A minibinder against a bacterial TerB family tellurite resistance protein

Target sequence: MPPLSELGKFKRLAELFVLAMKVNLTITHEQHQMAIYCLTEYGLSEHQAESFLNSGFEKLERGLIRNPELVMQAVADAFRPRDHGYILSQIQAILETQPITEEVQKFFDRCCEYLYHEM

Starting binder sequence: MTLAEARRFIEEVLREAERDPEAADRVELLAQMAYGQLHRIDRLRRSGDPEKNARFIEIERNLLRIVIEVLEAVRREMRRRARARR

Predicted starting complex, target first:
């Protein structure tokens, strides 16, 4: 299980995953399950991962996530550059559970802009 | 391509990229993405319910194939530059 001092960055990552799931405005069980699996890769339990995603959904529903790019930047800042490609692979997996629309491609391209820094 | 073959290929491209500053960062990012896909396939295969996980394994295999194709293209670019430098 990750240390308590690092839970903040996984909450930010869960917010980014929530944004990925909501690109086409509806969420499937498959998307939700993929996001849970991705968060457990960091040592979170399924219950913890679900709790973090639920918190992100609540923020989004209340209008507390005003600019998705601020979440992308926060994730880029919170995780080391060597982790950014791995995170992009997680975002791809979540996005692939839904139809590949122009909006999905734009969302992924924006994530790449923030998570692909000069290494 | 088997998963073992994919890992070996990624390592080969990473070694070639050590000599190509124009491609090094892009290859590193693509390798990180491919390693993420491989790791999830391994996890999903080892879980106790492979039938439930079959769809997710299919997704990851498709994404891995795409990333490998991009890495192949980048390797061709690197080899072209290497020939031009001789």

The site was a largely helical surface of the target, met by the binder's second and third helices. The second helix lay along target residues R82 to Q92 and reached Y37 and E41 at one end and Y116 and M119 at the other. The third faced target E30 to M34 and Q92 to E96. All structures and binding effects described here were computed, and none is an experimental finding. Every replacement was made in the binder's current lead, initially the starting design.

The first step, Q32F with H39S, was predicted to impair binding severely. Binder Q32 had hydrogen-bonded to the backbone of target R82 and G85, which a phenyl ring cannot do, and F32 merely rested against G85. Serine at 39 kept contact with target Y86 and added a hydrogen bond to it. The lost backbone bonds were the likelier cause, though the replacements were not separated.

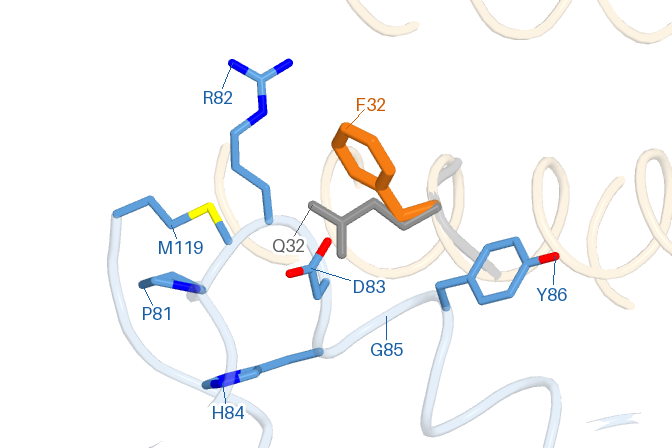
Q32F near target R82, G85 and Y86, with the old side chain in gray, the new one in orange and target residues in blue. These views use one predicted model apiece and draw its polar contacts as dashes; only those that persist from model to model count as bonds in the text.

With F56L and L63I, predicted affinity fell sharply. In the third helix, F56 had lain against target E30, Q33 and M34, and L63 against target Q92, A93 and E96. The variant could not be placed reliably on the target. Both replacements remained hydrophobic, which suggested that shape mattered at one or both positions.

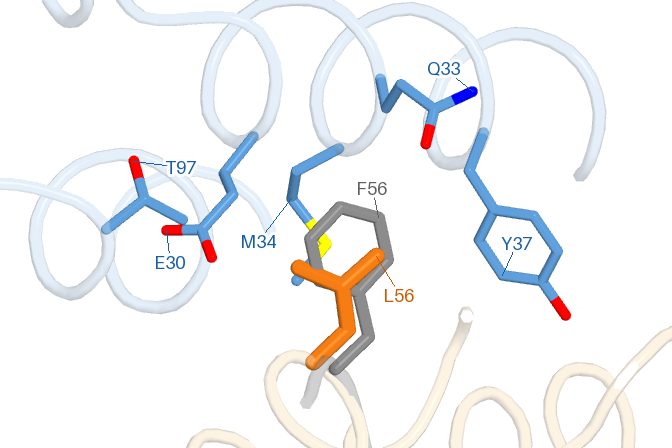
F56L with target E30, Q33 and M34.

N53R and N62R together were predicted to improve binding, and both were carried forward. Neither asparagine, in the third helix, had engaged the target consistently, and neither did R53. The long, positively charged R62, however, formed a salt bridge with target E96, the most plausible source of the gain.

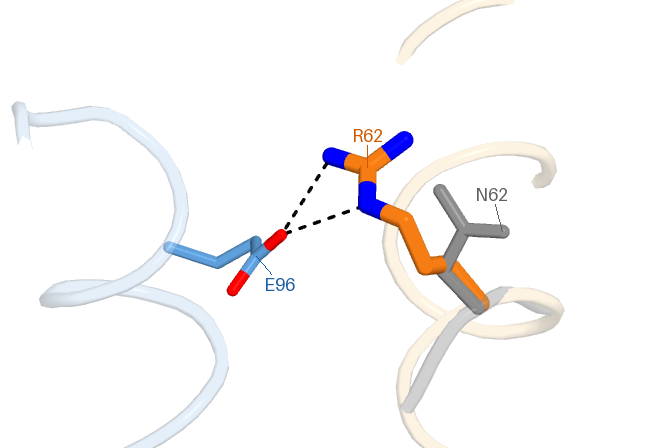
N62R beside target E96.

Predicted affinity decreased with Q32R and R62K. Arginine at 32 gave up the glutamine's backbone hydrogen bonds and brought a positive charge close to target R82. Since lysine at 62 preserved the salt bridge to target E96, position 32 seemed more likely to be responsible.

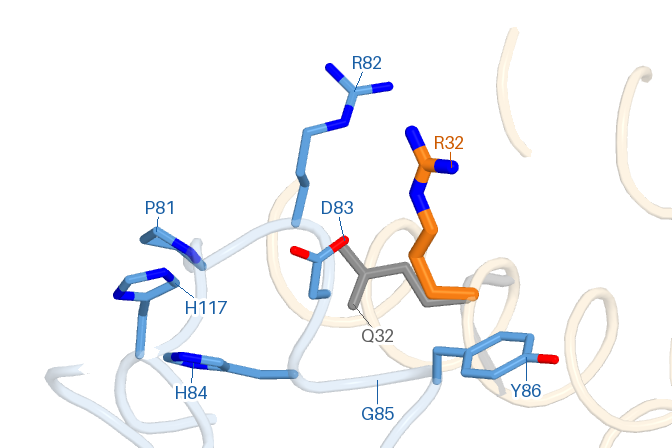
Q32R near target R82 and G85.

The next step combined Q32Y with R62D and was predicted to impair binding greatly. Y32 lay against target R82 and G85 and hydrogen-bonded to R82, but did not reproduce the glutamine's bonds to the backbone. The short, acidic D62 could not pair with target E96, so the salt bridge disappeared too. Either loss could have contributed.

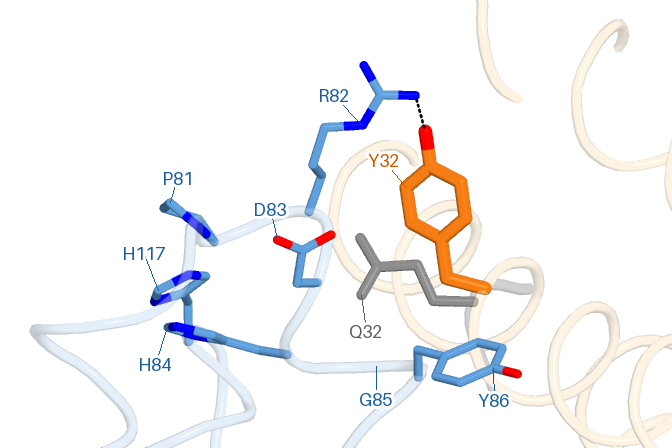
Q32Y near target R82 and G85.

Q32L with L63Y brought a large decrease in predicted affinity. No dependable binding arrangement emerged, so the new contacts were unknown. Leucine has no polar group to offer the backbone of target R82 and G85, and tyrosine may have been too bulky for the space L63 occupied beside target A93.

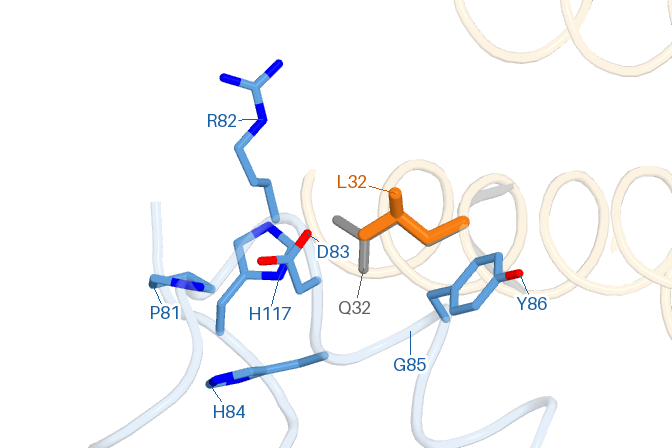
Q32L near target R82 and G85, with the variant laid onto the earlier design's pose.

Predicted affinity increased with D25G and K52F, and this variant became the current lead. K52, in the loop before the third helix, had only grazed target H29 and Q33, whereas the phenylalanine settled against H29, E30 and Q33. Position 25 remained marginal, although glycine removed a negative charge from the vicinity of target E118. The added aromatic contact offered the more direct explanation, but both replacements may have helped.

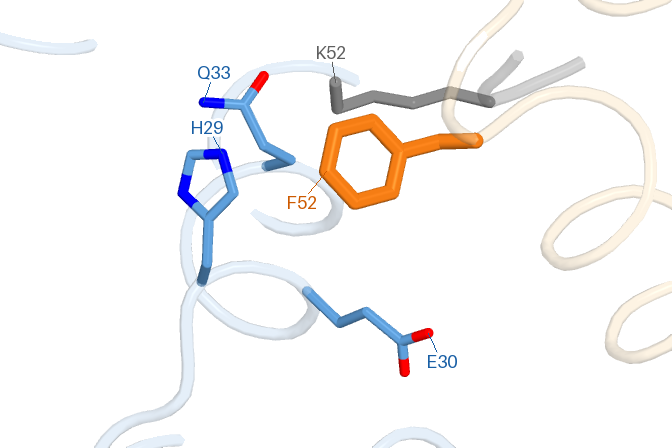
K52F with target H29, E30 and Q33.

G25N and F56Y were predicted to impair binding substantially. N25 made a backbone hydrogen bond with target Y116. The tyrosine left target E30 and M34 for Y37 and E46, hydrogen-bonding to the latter, and the binder shifted, losing the contact of its Q32 with target R82. The new hydrogen bonds apparently did not compensate for the disturbed fit.

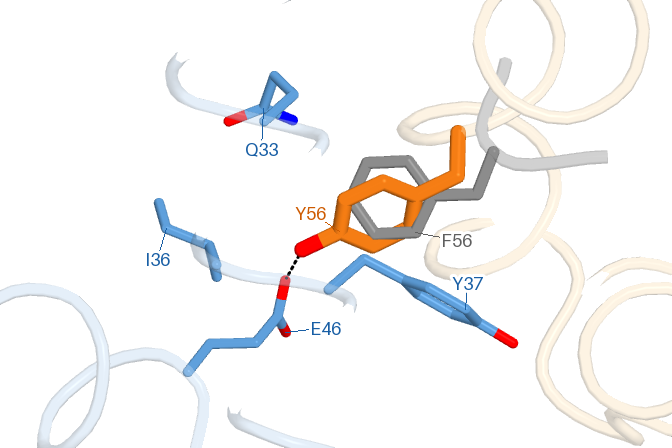
F56Y near target Q33, Y37 and E46, with the old binder laid onto the new pose.

Y35V with E51M left predicted affinity essentially unchanged, and neither was kept. Before and after, position 35 only brushed target Y86 and loop position 51 only brushed target H29. Such peripheral positions seemed to tolerate considerable changes in size or charge.

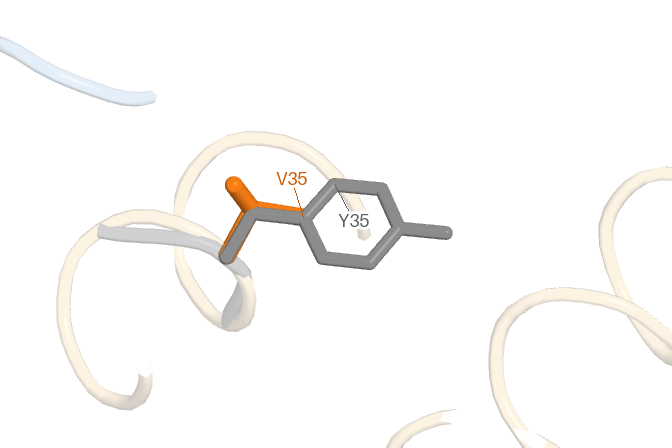
Y35V, with no target residue close enough to be drawn.

A steep fall in predicted affinity followed H39P and F56Y. Binder H39, which in the current lead lay against target E41, gave way to a proline that scarcely reached target Y37 and may have distorted the second helix. Y56 hydrogen-bonded to target H29 but lost Q33 and M34, and the binder again moved on the target.

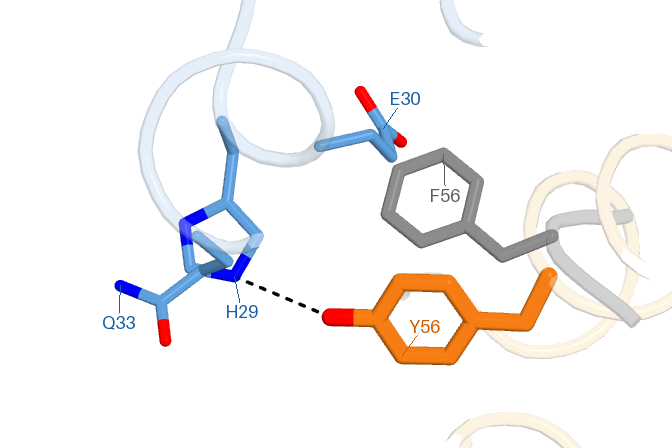
F56Y near target H29, E30 and Q33, with the old binder laid onto the new pose.

The pair L29V and Q37H was predicted to improve binding and entered the current lead. The smaller valine exchanged contacts with target G85 and L88 for one with H117 while retaining Y116, and nearby binder residues R26 and L30 came against target E118 and Y116, respectively. H37 preserved the glutamine's hydrogen bond to target Q92 and laid its ring against S89 and Q92. Binder R40 gave up some contact with target S89 but reached C38. The second helix appeared to sit better overall, though neither replacement could be credited alone.

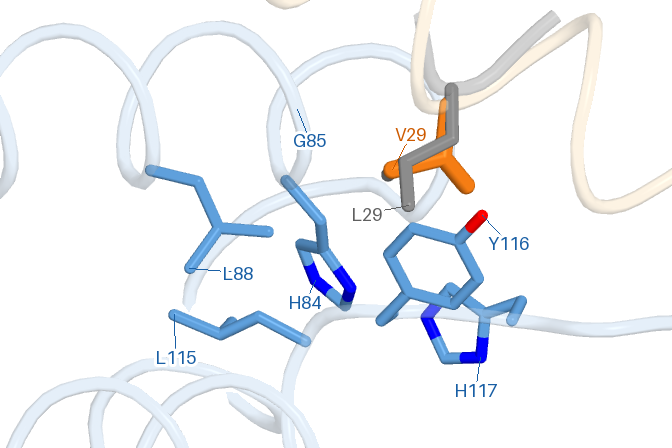
L29V among target G85, L88, Y116 and H117.

V29R with F52K decreased predicted affinity. The binder adopted a different orientation, with R29 against target Y37, far from the valine's partners Y116 and H117. The restored lysine at 52 held none of the phenylalanine's contacts. Putting long, charged side chains at both hydrophobic positions probably removed support for the earlier arrangement.

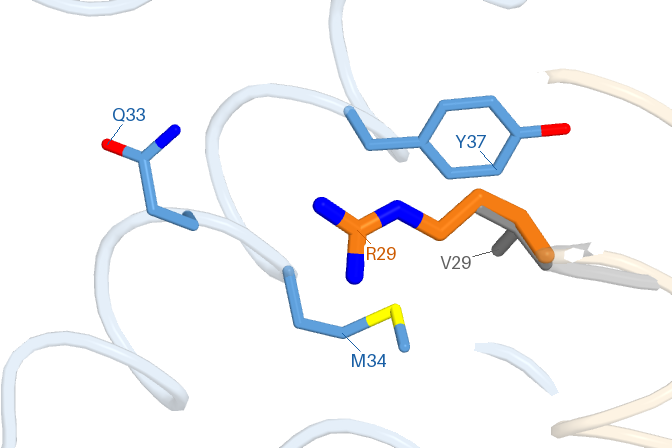
V29R near target Q33, M34 and Y37, with the old binder laid onto the new pose.

R65E and I66R made no appreciable difference to predicted binding and were not retained. Position 65 stayed clear of the target, while R66 gained a salt bridge to target E96. That glutamate was already paired with binder R62, which may explain why another partner added little.

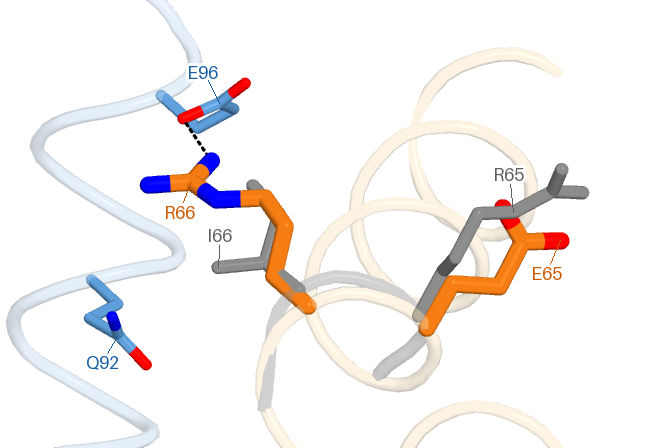
I66R and R65E near target Q92 and E96.

Predicted affinity also held level with A73T and R86A, leaving the current lead in place. These positions, in the binder's third helix and at its C-terminus, had no lasting contact with the target in either form.

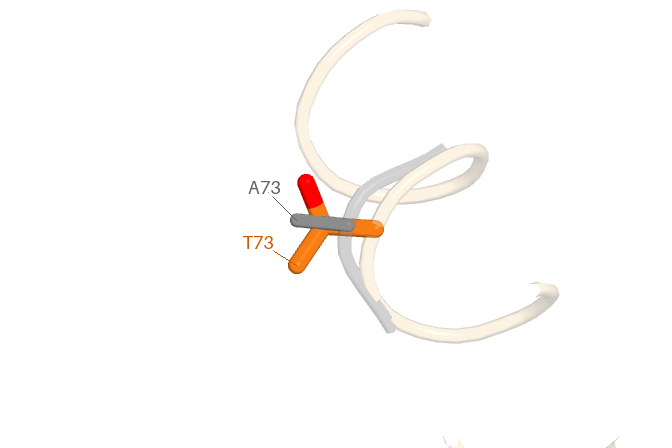
A73T, with no target residue near enough to be shown.

Combining I66R with V70A was likewise neutral for predicted binding, and the pair was set aside. R66 again bridged to target E96, position 70 remained outside the interface, and small gains and losses occurred along the second helix. With a different accompanying replacement, the extra salt bridge still brought no evident benefit.

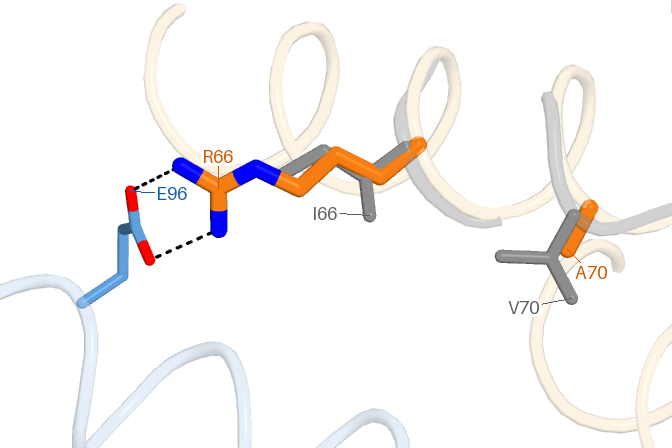
I66R and V70A, shown with target E96.

After L38R and H39Q, predicted affinity was about the same, and the current lead stood. Neither residue at 38 engaged the target. Glutamine at 39 loosened the histidine's contact with target Y86, while binder Y35 came against that ring. Histidine therefore seemed dispensable here, at least with a polar, helix-compatible substitute.

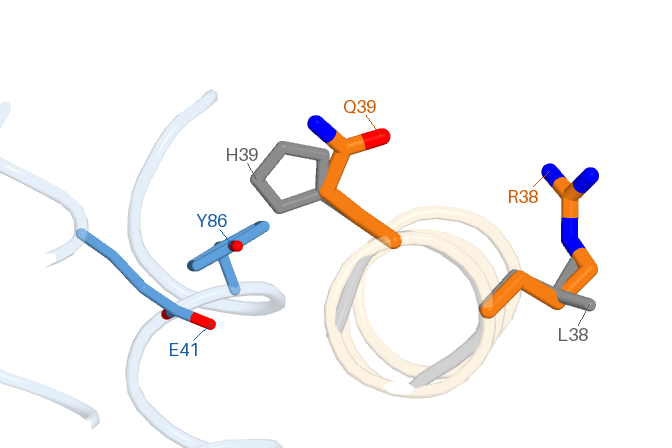
H39Q and L38R near target E41 and Y86.

L30E together with E60N was predicted to impair binding markedly. L30 had rested against target Y116, and the glutamate largely withdrew from it. Position 60 stayed at the fringe of target M34 and A93. Farther away, binder R43 lost its hydrogen bonding to target Y37, and binder F52 its contact with target Q33. Placing a charge at a hydrophobic contact was a plausible cause, although the local changes hardly accounted for so large an effect.

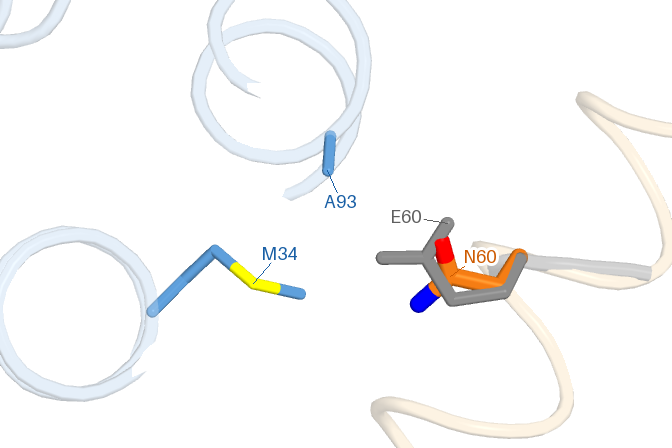
E60N near target M34 and A93.

F56Y with R62N lowered predicted affinity. The tyrosine stayed against target E30 and M34, hydrogen-bonded to the E30 backbone and reached T97, but lost Q33, while binder F52 slipped from target H29 and E30. N62 forfeited the salt bridge to target E96. As in the other Y56 variants, the hydroxyl found a partner while existing contacts were displaced, though here the missing salt bridge could also explain the result.

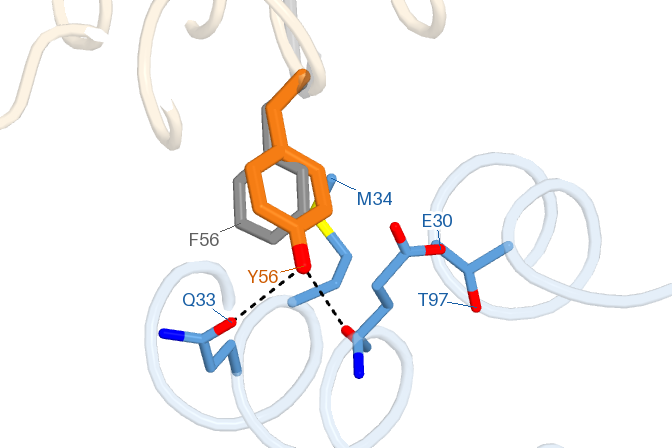
F56Y among target E30, Q33, M34 and T97.

For H39L and R40S, the predicted decrease in affinity was large. Binder R40 had stretched along target Y37, C38 and Q90, forming a salt bridge with E41 and a hydrogen bond with S89. Serine lacks both the reach and the charge for this, and the variant had no well-defined position on the target. Because position 39 had tolerated glutamine, suspicion fell mainly on R40S, although the leucine was not tested alone.

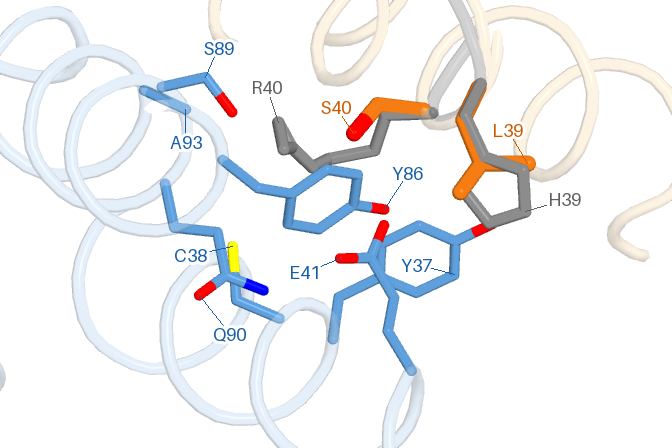
R40S and H39L near target Y37, E41, Y86 and S89, with the variant laid onto the earlier design's pose.

The best design overall carried D25G, L29V, Q37H, K52F, N53R and N62R. Its interface was modelled with confidence, and it was predicted to bind far better than the starting design.

Final binder sequence: MTLAEARRFIEEVLREAERDPEAAGRVEVLAQMAYGHLHRIDRLRRSGDPEFRARFIEIERRLLRIVIEVLEAVRREMRRRARARR

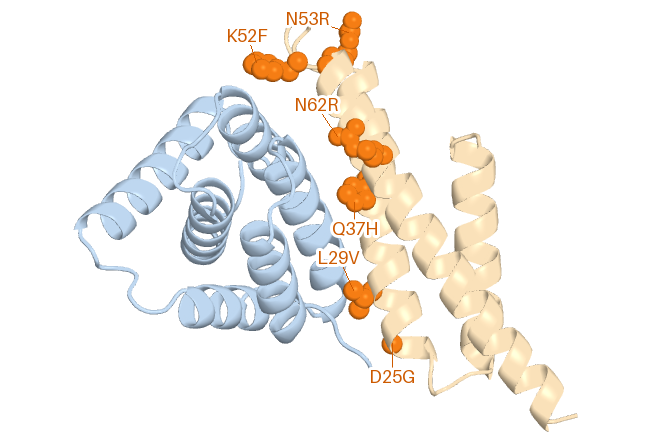
The whole final complex, with the target in pale blue, the binder in pale orange and the side chains that differ from the start as orange spheres.

Since replacements came in pairs, the preferences of individual positions remained inferences. Along the binder's second helix, the predictions favored glutamine at 32 to bond with the backbone of target R82 and G85, histidine at 37 against target S89 and Q92, and arginine at 40 to pair with target E41. They favored hydrophobic V29 and L30 beside target Y116. Binder M33, against target G85 and L88, and binder R43 and L44, against target Y37, also carried the interface but were never varied.

In the loop and third helix, the predictions favored phenylalanines at 52 and 56 over target H29 to M34, leucine at 63 beside target A93, and a long positive side chain at 62 for target E96. Binder R55, paired with target E30, and binder I59, against target M34, E96 and T97, completed this face. The predictions disfavored designs with aromatic, aliphatic or positive replacements at 32, charged residues at 29 or 30, proline at 39, serine at 40, tyrosine or leucine at 56, or isoleucine or tyrosine at 63. An additional partner for target E96 and changes away from the interface offered no predicted gain.